Point replacements in a two-helix minibinder against the response regulator NasT

The target is the response regulator NasT from Jannaschia seohaensis; the sequence shown may be one domain of it.

Target sequence: MDDTDQFRGSGGGGRALRVLIVEDDALIAMDAELMLLDAGQHVVGIAAEEDEAVRMALIHRPDVILLDLRLAKGGCGRRVAERLAGEVDVSIIFASGNLTPVMRERLAALSPAGMLGKPYGPDQLIGAIHELA

Starting binder sequence: MPITEEEFKIAIRIFEKVKKRYNYYKEKRKKNKGNKEIDRQYKKYKRLFIKIYRYLIYRLLEKEKQ

The structures described here, and the changes in binding attributed to each replacement, are the output of computational models; none of them has been measured.

The first mutant carries Val18 to Phe, on the binder's first helix. All told, the Val18 to Phe variant is predicted to bind the target far more weakly than the starting design, which remains the current lead. Val18 packs against the target's Leu34. Phe18 keeps that contact and adds Leu37, but the modelled pose shifts: binder Arg13 gains a salt bridge with target Asp31 and Ile14 gains Met30, while Ala11 loses Leu27 and Arg21 loses its packing on Leu34 and Asp38. The larger ring probably does not fit here without moving the helix.

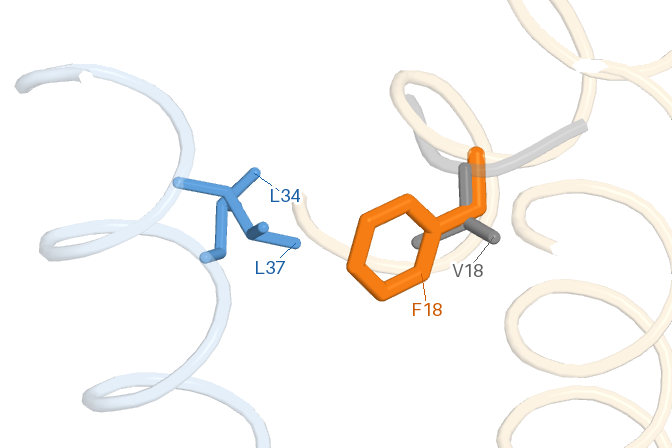
Val18 to Phe, with target residues Leu34 and Leu37 in blue, the old side chain in gray and the new one in orange. Throughout, dashed lines are the polar contacts of just the one model drawn; some don't hold up in repeat predictions, and the text doesn't count them.

The next mutant carries Leu48 to Gln, on the binder's second helix. Note: Leu48 to Gln is expected to weaken the complex with the target severely, so the starting design stays the current lead. Leu48 packs on target residues Met30, Glu33 and Leu34. With Gln48 the model no longer settles on a reliable placement of the binder, so there are no new contacts to read. A likely reason is that a polar amide is a poor substitute for a greasy side chain beside Met30 and Leu34.

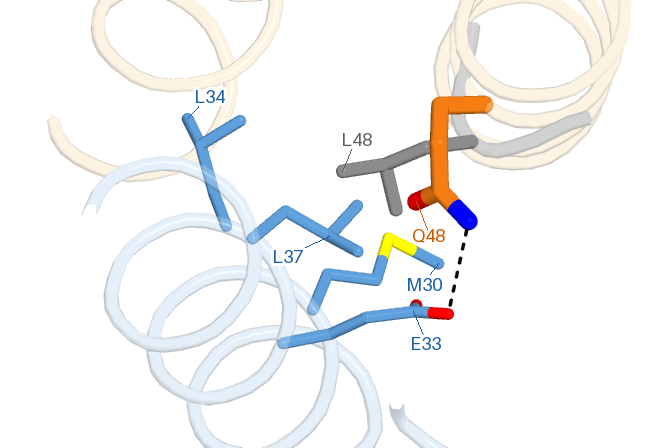
Leu48 to Gln, with target residues Met30, Glu33, Leu34 and Leu37.

Tyr45 to Glu is also on the second helix. Its binding outlook is likely negative, with a large predicted loss, and the current lead is unchanged. Tyr45 packs on the target's Leu37, hydrogen-bonds to the side chain of Asp38, and hydrogen-bonds to the backbone of Leu37 and Asp38. With Glu45 the predicted pose is no longer dependable. The replacement removes the aromatic ring and brings a negative charge toward Asp38, which is itself negative; repulsion is a plausible cause.

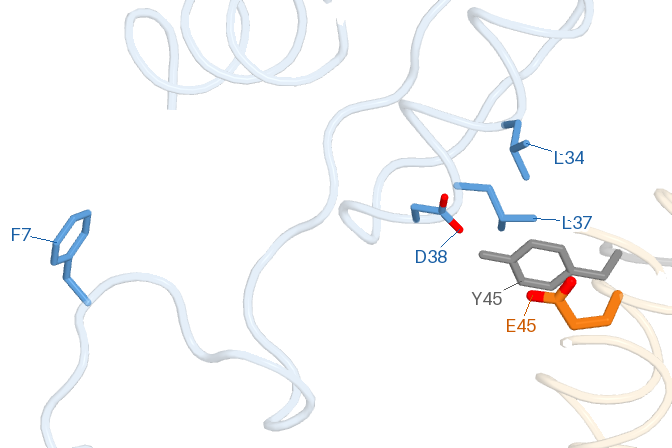
Tyr45 to Glu, with target residues Phe7, Leu34, Leu37 and Asp38.

Ala11 to Val returns to the first helix. Applied to this binder, Ala11 to Val is predicted to be strongly detrimental to binding the target, and it is not carried forward. Ala11 packs on the target's Leu27. Valine is just as nonpolar and only modestly larger, yet the model cannot place the mutant with confidence. Since polarity hardly changes, the added bulk is the likelier problem.

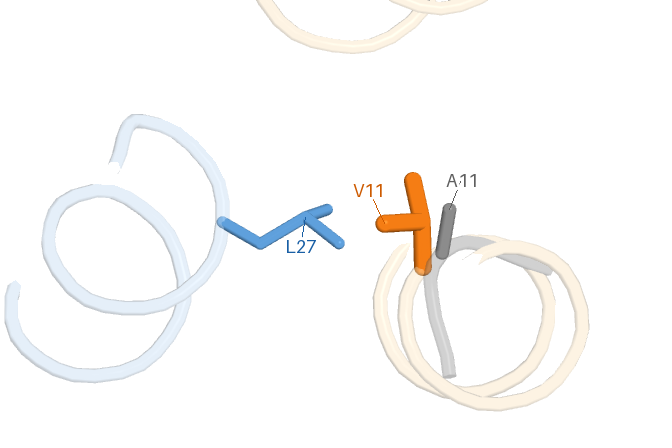
Ala11 to Val, laid onto the earlier design's pose, with target residue Leu27.

Tyr24 to Phe, on the first helix, removes a single hydroxyl group. All told, the Tyr24 to Phe variant is predicted to bind the target more strongly, by a clear margin, and it becomes the current lead. Tyr24 makes only marginal contact with the target's Thr4 and Arg8. Phe24 instead packs on Phe7 and Gly9. A ring without the polar hydroxyl probably suits the neighborhood of Phe7 better.

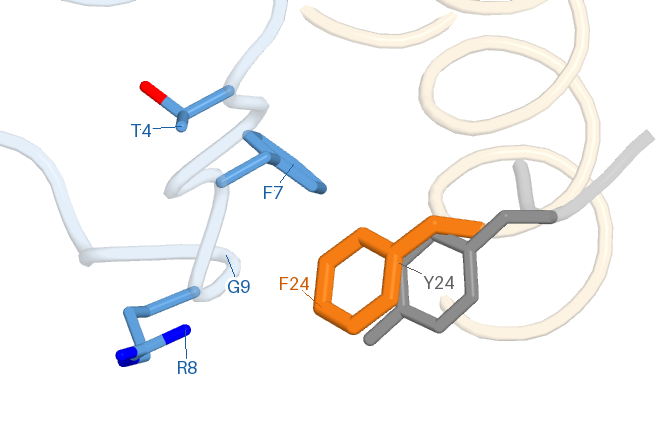
Tyr24 to Phe, with target residues Thr4, Phe7, Arg8 and Gly9.

Lys51 to Asp reverses a charge on the second helix. Note: Lys51 to Asp is expected to weaken the complex with the target by a large amount, so the Phe24 design stays in the lead. Lys51 packs on the target's Met30 and forms a salt bridge with Glu33. With Asp51 no trustworthy pose emerges. The salt bridge cannot form between two acids, and the negative charge would probably be repelled by Glu33.

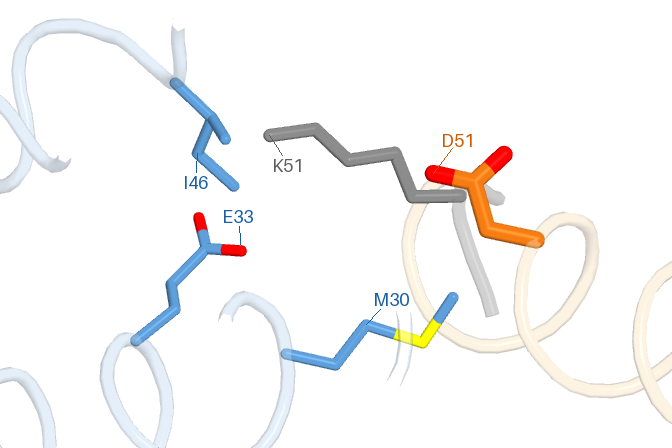
Lys51 to Asp, with target residues Met30, Glu33 and Ile46.

Glu64 to Ala lies near the end of the second helix. Its binding outlook is likely positive: the predicted gain is clear, and Ala64 joins Phe24 in the current lead. Neither Glu64 nor Ala64 has a lasting contact with the target, so the contacts do not explain the improvement.

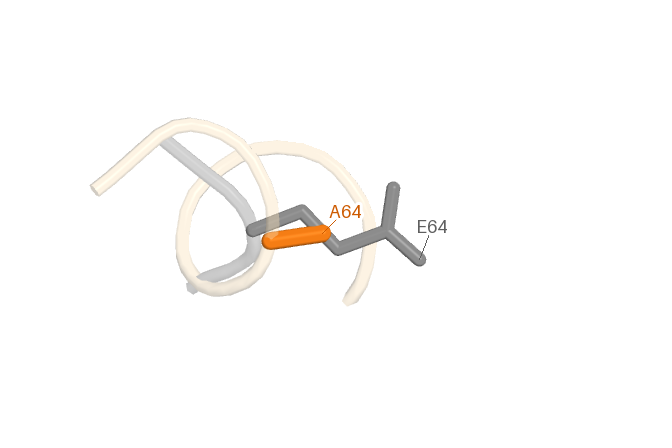
Glu64 to Ala, a position with no target residue close enough to be drawn.

Arg21 to Gly strips away a whole side chain on the first helix. Applied to this binder, Arg21 to Gly is predicted to be highly detrimental to binding the target, and the current lead stands. In that lead, Arg21 forms salt bridges with target residues Asp5 and Asp38 and packs on Phe7 and Leu34. Gly21 keeps little more than a graze against Phe7. The pose shifts, and although binder residues Glu7, Arg13 and Phe24 pick up contacts with Leu27, Asp31 and Thr4, Ala11 loses Leu27 and Tyr45 loses Leu34 and its hydrogen bond to the backbone of Leu37. Losing the positive charge between two acids is the probable cause.

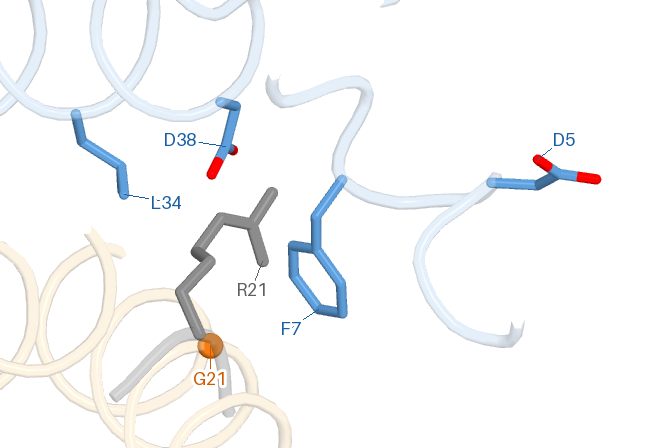
Arg21 to Gly, with target residues Asp5, Phe7, Leu34 and Asp38.

Ala11 to Arg tests a long, charged side chain where valine was tried earlier. All told, the Ala11 to Arg variant is predicted to bind the target much more weakly than the current lead, which is retained. Ala11's packing on the target's Leu27 is replaced by no pose the model can vouch for. As with valine, the extra size is a likely obstacle, and here a charge is added as well.

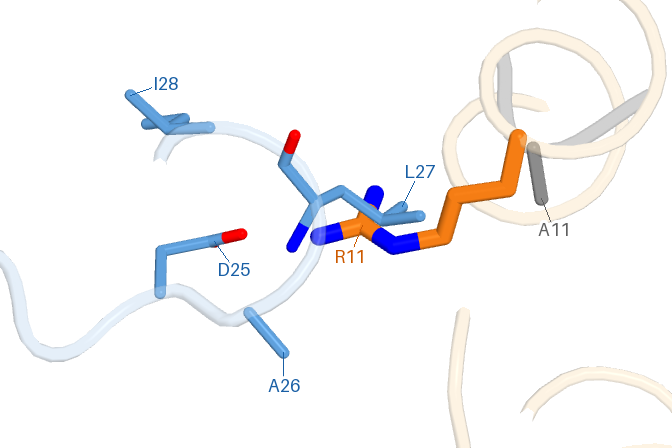
Ala11 to Arg, laid onto the earlier design's pose, with target residues Asp25, Ala26, Leu27 and Ile28.

Arg21 to Glu puts the opposite charge at a position already tried as glycine. Note: Arg21 to Glu is expected to weaken the complex with the target greatly, and the current lead does not change. The salt bridges to the target's Asp5 and Asp38 vanish, as does the packing on Phe7 and Leu34. Glu21 finds a salt bridge with the target's Arg8 but sits close to Asp38, a like charge. The pose shifts; Lys17 gains a salt bridge with Asp38, while Phe24 loses Phe7 and Ala11 loses Leu27. One new ion pair apparently does not repay the lost ones.

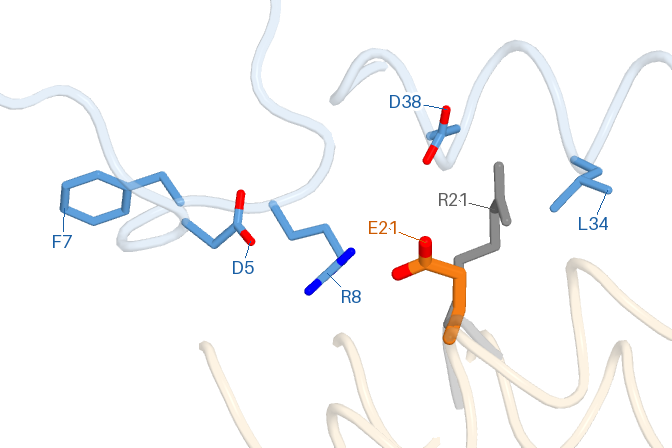
Arg21 to Glu, with target residues Asp5, Phe7, Arg8, Leu34 and Asp38.

Lys44 to Gln is on the second helix. Its binding outlook is likely positive, with a clear predicted gain, and Gln44 joins Phe24 and Ala64 in the current lead. Lys44 packs on the target's Leu37. Gln44 keeps that packing and adds a hydrogen bond to the backbone of Val43. Elsewhere the exchanges are mixed: Glu7 gains Leu27 and Arg21 gains packing on Asp38, while Tyr45 loses Leu34 and Lys51 loses Met30. The new hydrogen bond, made by a neutral amide, may account for the benefit.

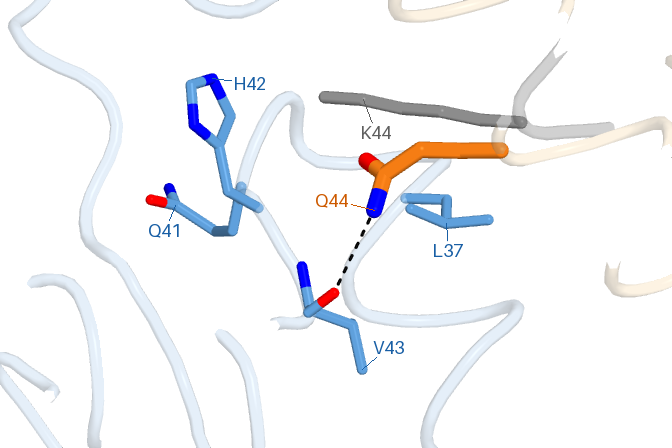
Lys44 to Gln, with target residues Leu37, Gln41, His42 and Val43.

Phe24 to Gln revisits a position already changed in the lead. Applied to this binder, Phe24 to Gln is predicted to be detrimental to binding the target, a plain loss though not among the largest, and Phe24 is kept. Phe24 packs on the target's Phe7 and Gly9; Gln24 holds no lasting contact. Arg21 also loses its packing on Phe7, Leu34 and Asp38. A polar, non-aromatic side chain is probably a poor partner for Phe7.

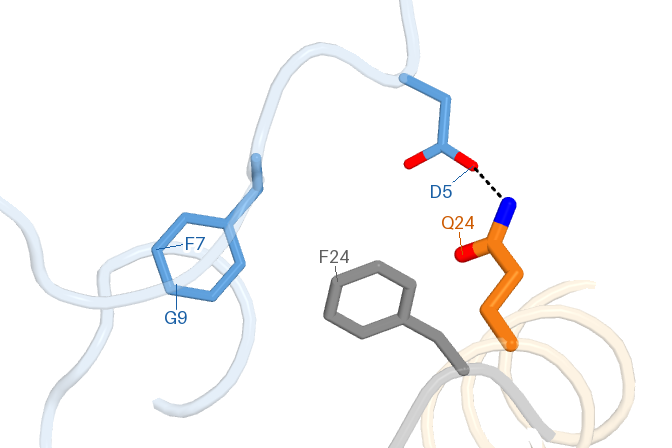
Phe24 to Gln, with target residues Asp5, Phe7 and Gly9.

Ile52 to Lys places a charge on the second helix. All told, the Ile52 to Lys variant is predicted to bind the target far more weakly, and the current lead holds. Ile52 packs on the target's Met30. Lys52 keeps that contact and even gains a salt bridge with Glu33, but Leu48 loses Met30, Tyr55 loses Ala26, and Ile14 trades Asp31 for Met30. The likely cost is a charged group where a nonpolar one had served.

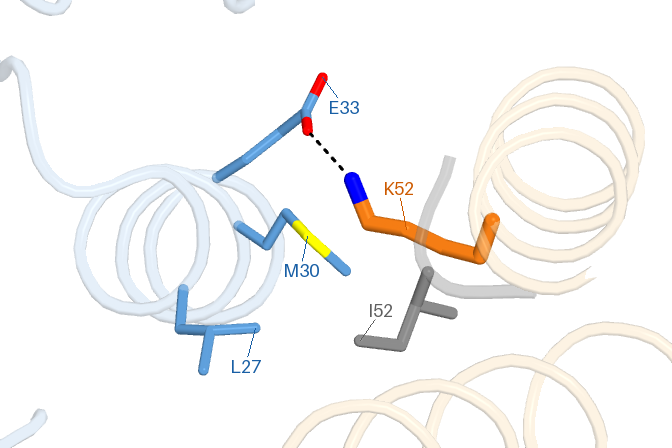
Ile52 to Lys, with target residues Leu27, Met30 and Glu33.

Leu48 to Tyr tries an aromatic side chain where glutamine was tested before. Note: Leu48 to Tyr is expected to weaken the complex with the target heavily, leaving the current lead in place. Tyr48 keeps packing on the target's Glu33 and Leu34 and gains a hydrogen bond to Glu33, but gives up Met30. The pose shifts, Arg21 loses its salt bridge with Asp5, and Tyr25 loses Phe7. The bigger, partly polar ring probably fits less well than leucine.

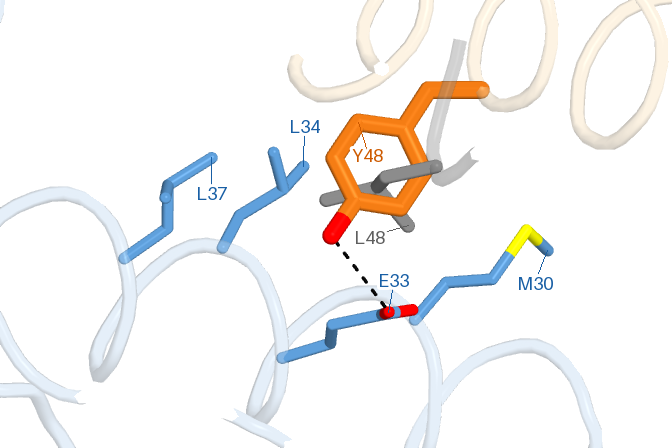
Leu48 to Tyr, with target residues Met30, Glu33, Leu34 and Leu37.

Lys28 to Ser is on the first helix. Its binding outlook is likely neutral: the mutant is predicted to match the current lead roughly and is not carried forward. Neither Lys28 nor Ser28 holds a steady contact with the target. Binder Lys20 gains a salt bridge with the target's Asp5, with no visible benefit overall.

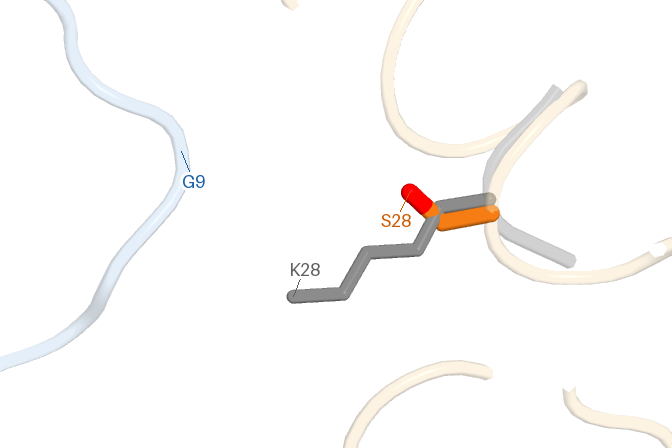
Lys28 to Ser, with target residue Gly9.

Arg13 to Met is also on the first helix. Applied to this binder, Arg13 to Met is predicted to be about neutral for binding the target, and the current lead keeps its arginine. Arg13 only brushes the target's Asp3, and Met13 has no steady contact, so little was there to lose.

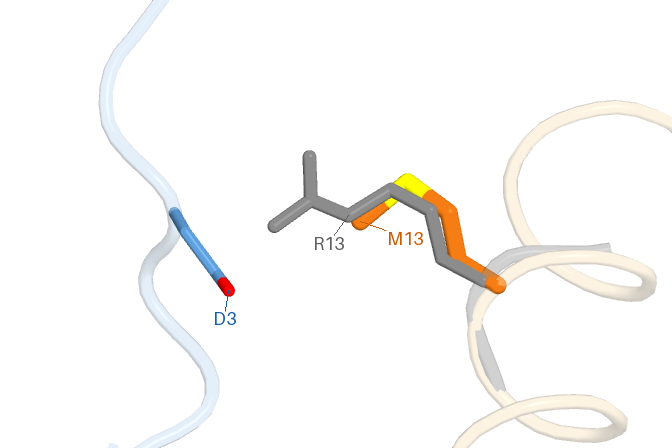
Arg13 to Met, with target residue Asp3.

The best design overall is therefore the starting binder with Tyr24 to Phe, Glu64 to Ala and Lys44 to Gln. It is predicted to bind far better than the start, and its modelled interface is confident.

Final binder sequence: MPITEEEFKIAIRIFEKVKKRYNFYKEKRKKNKGNKEIDRQYKQYKRLFIKIYRYLIYRLLEKAKQ

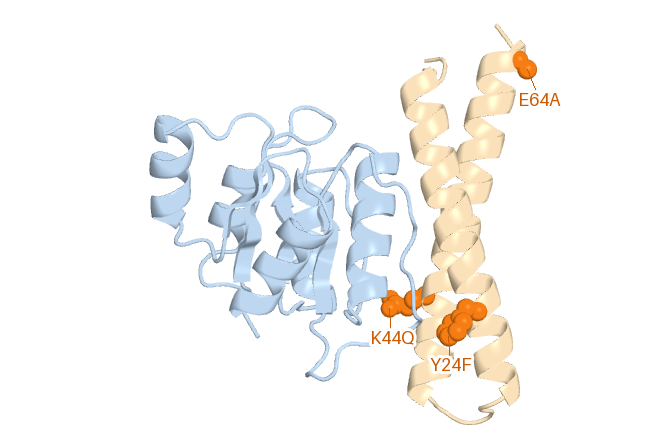
The whole final complex, with the target in pale blue, the binder in pale orange, and the side chains that differ from the start as orange spheres.

What this target wants from a binder, as far as the predictions show, is two helices offering nonpolar side chains flanked by well-placed charges. On the first helix, position 11 favors a small residue against Leu27, since both valine and arginine are predicted to cost a great deal. Position 18 favors valine over phenylalanine beside Leu34. Position 21 favors arginine, whose positive charge answers Asp5 and Asp38; neither glycine nor glutamate replaces it. Position 24 favors phenylalanine against Phe7 and Gly9, ahead of tyrosine and glutamine.

On the second helix, position 44 favors glutamine, which reaches the backbone of Val43 while still packing on Leu37. Position 45 favors tyrosine over glutamate near Leu37 and Asp38. Position 48 favors leucine, with both glutamine and tyrosine predicted to be much worse, and position 52 favors isoleucine over lysine against Met30. Position 51 favors lysine, paired with Glu33, over aspartate.

The predictions advise against negative charge facing Asp38 or Glu33, against added bulk at positions 11 and 18, and against trading nonpolar packing near Met30 for a new polar contact. Positions 13 and 28 appear tolerant of the single replacements tried. The gain from alanine at position 64 remains unexplained, and is better treated as an observation about this model than as a rule.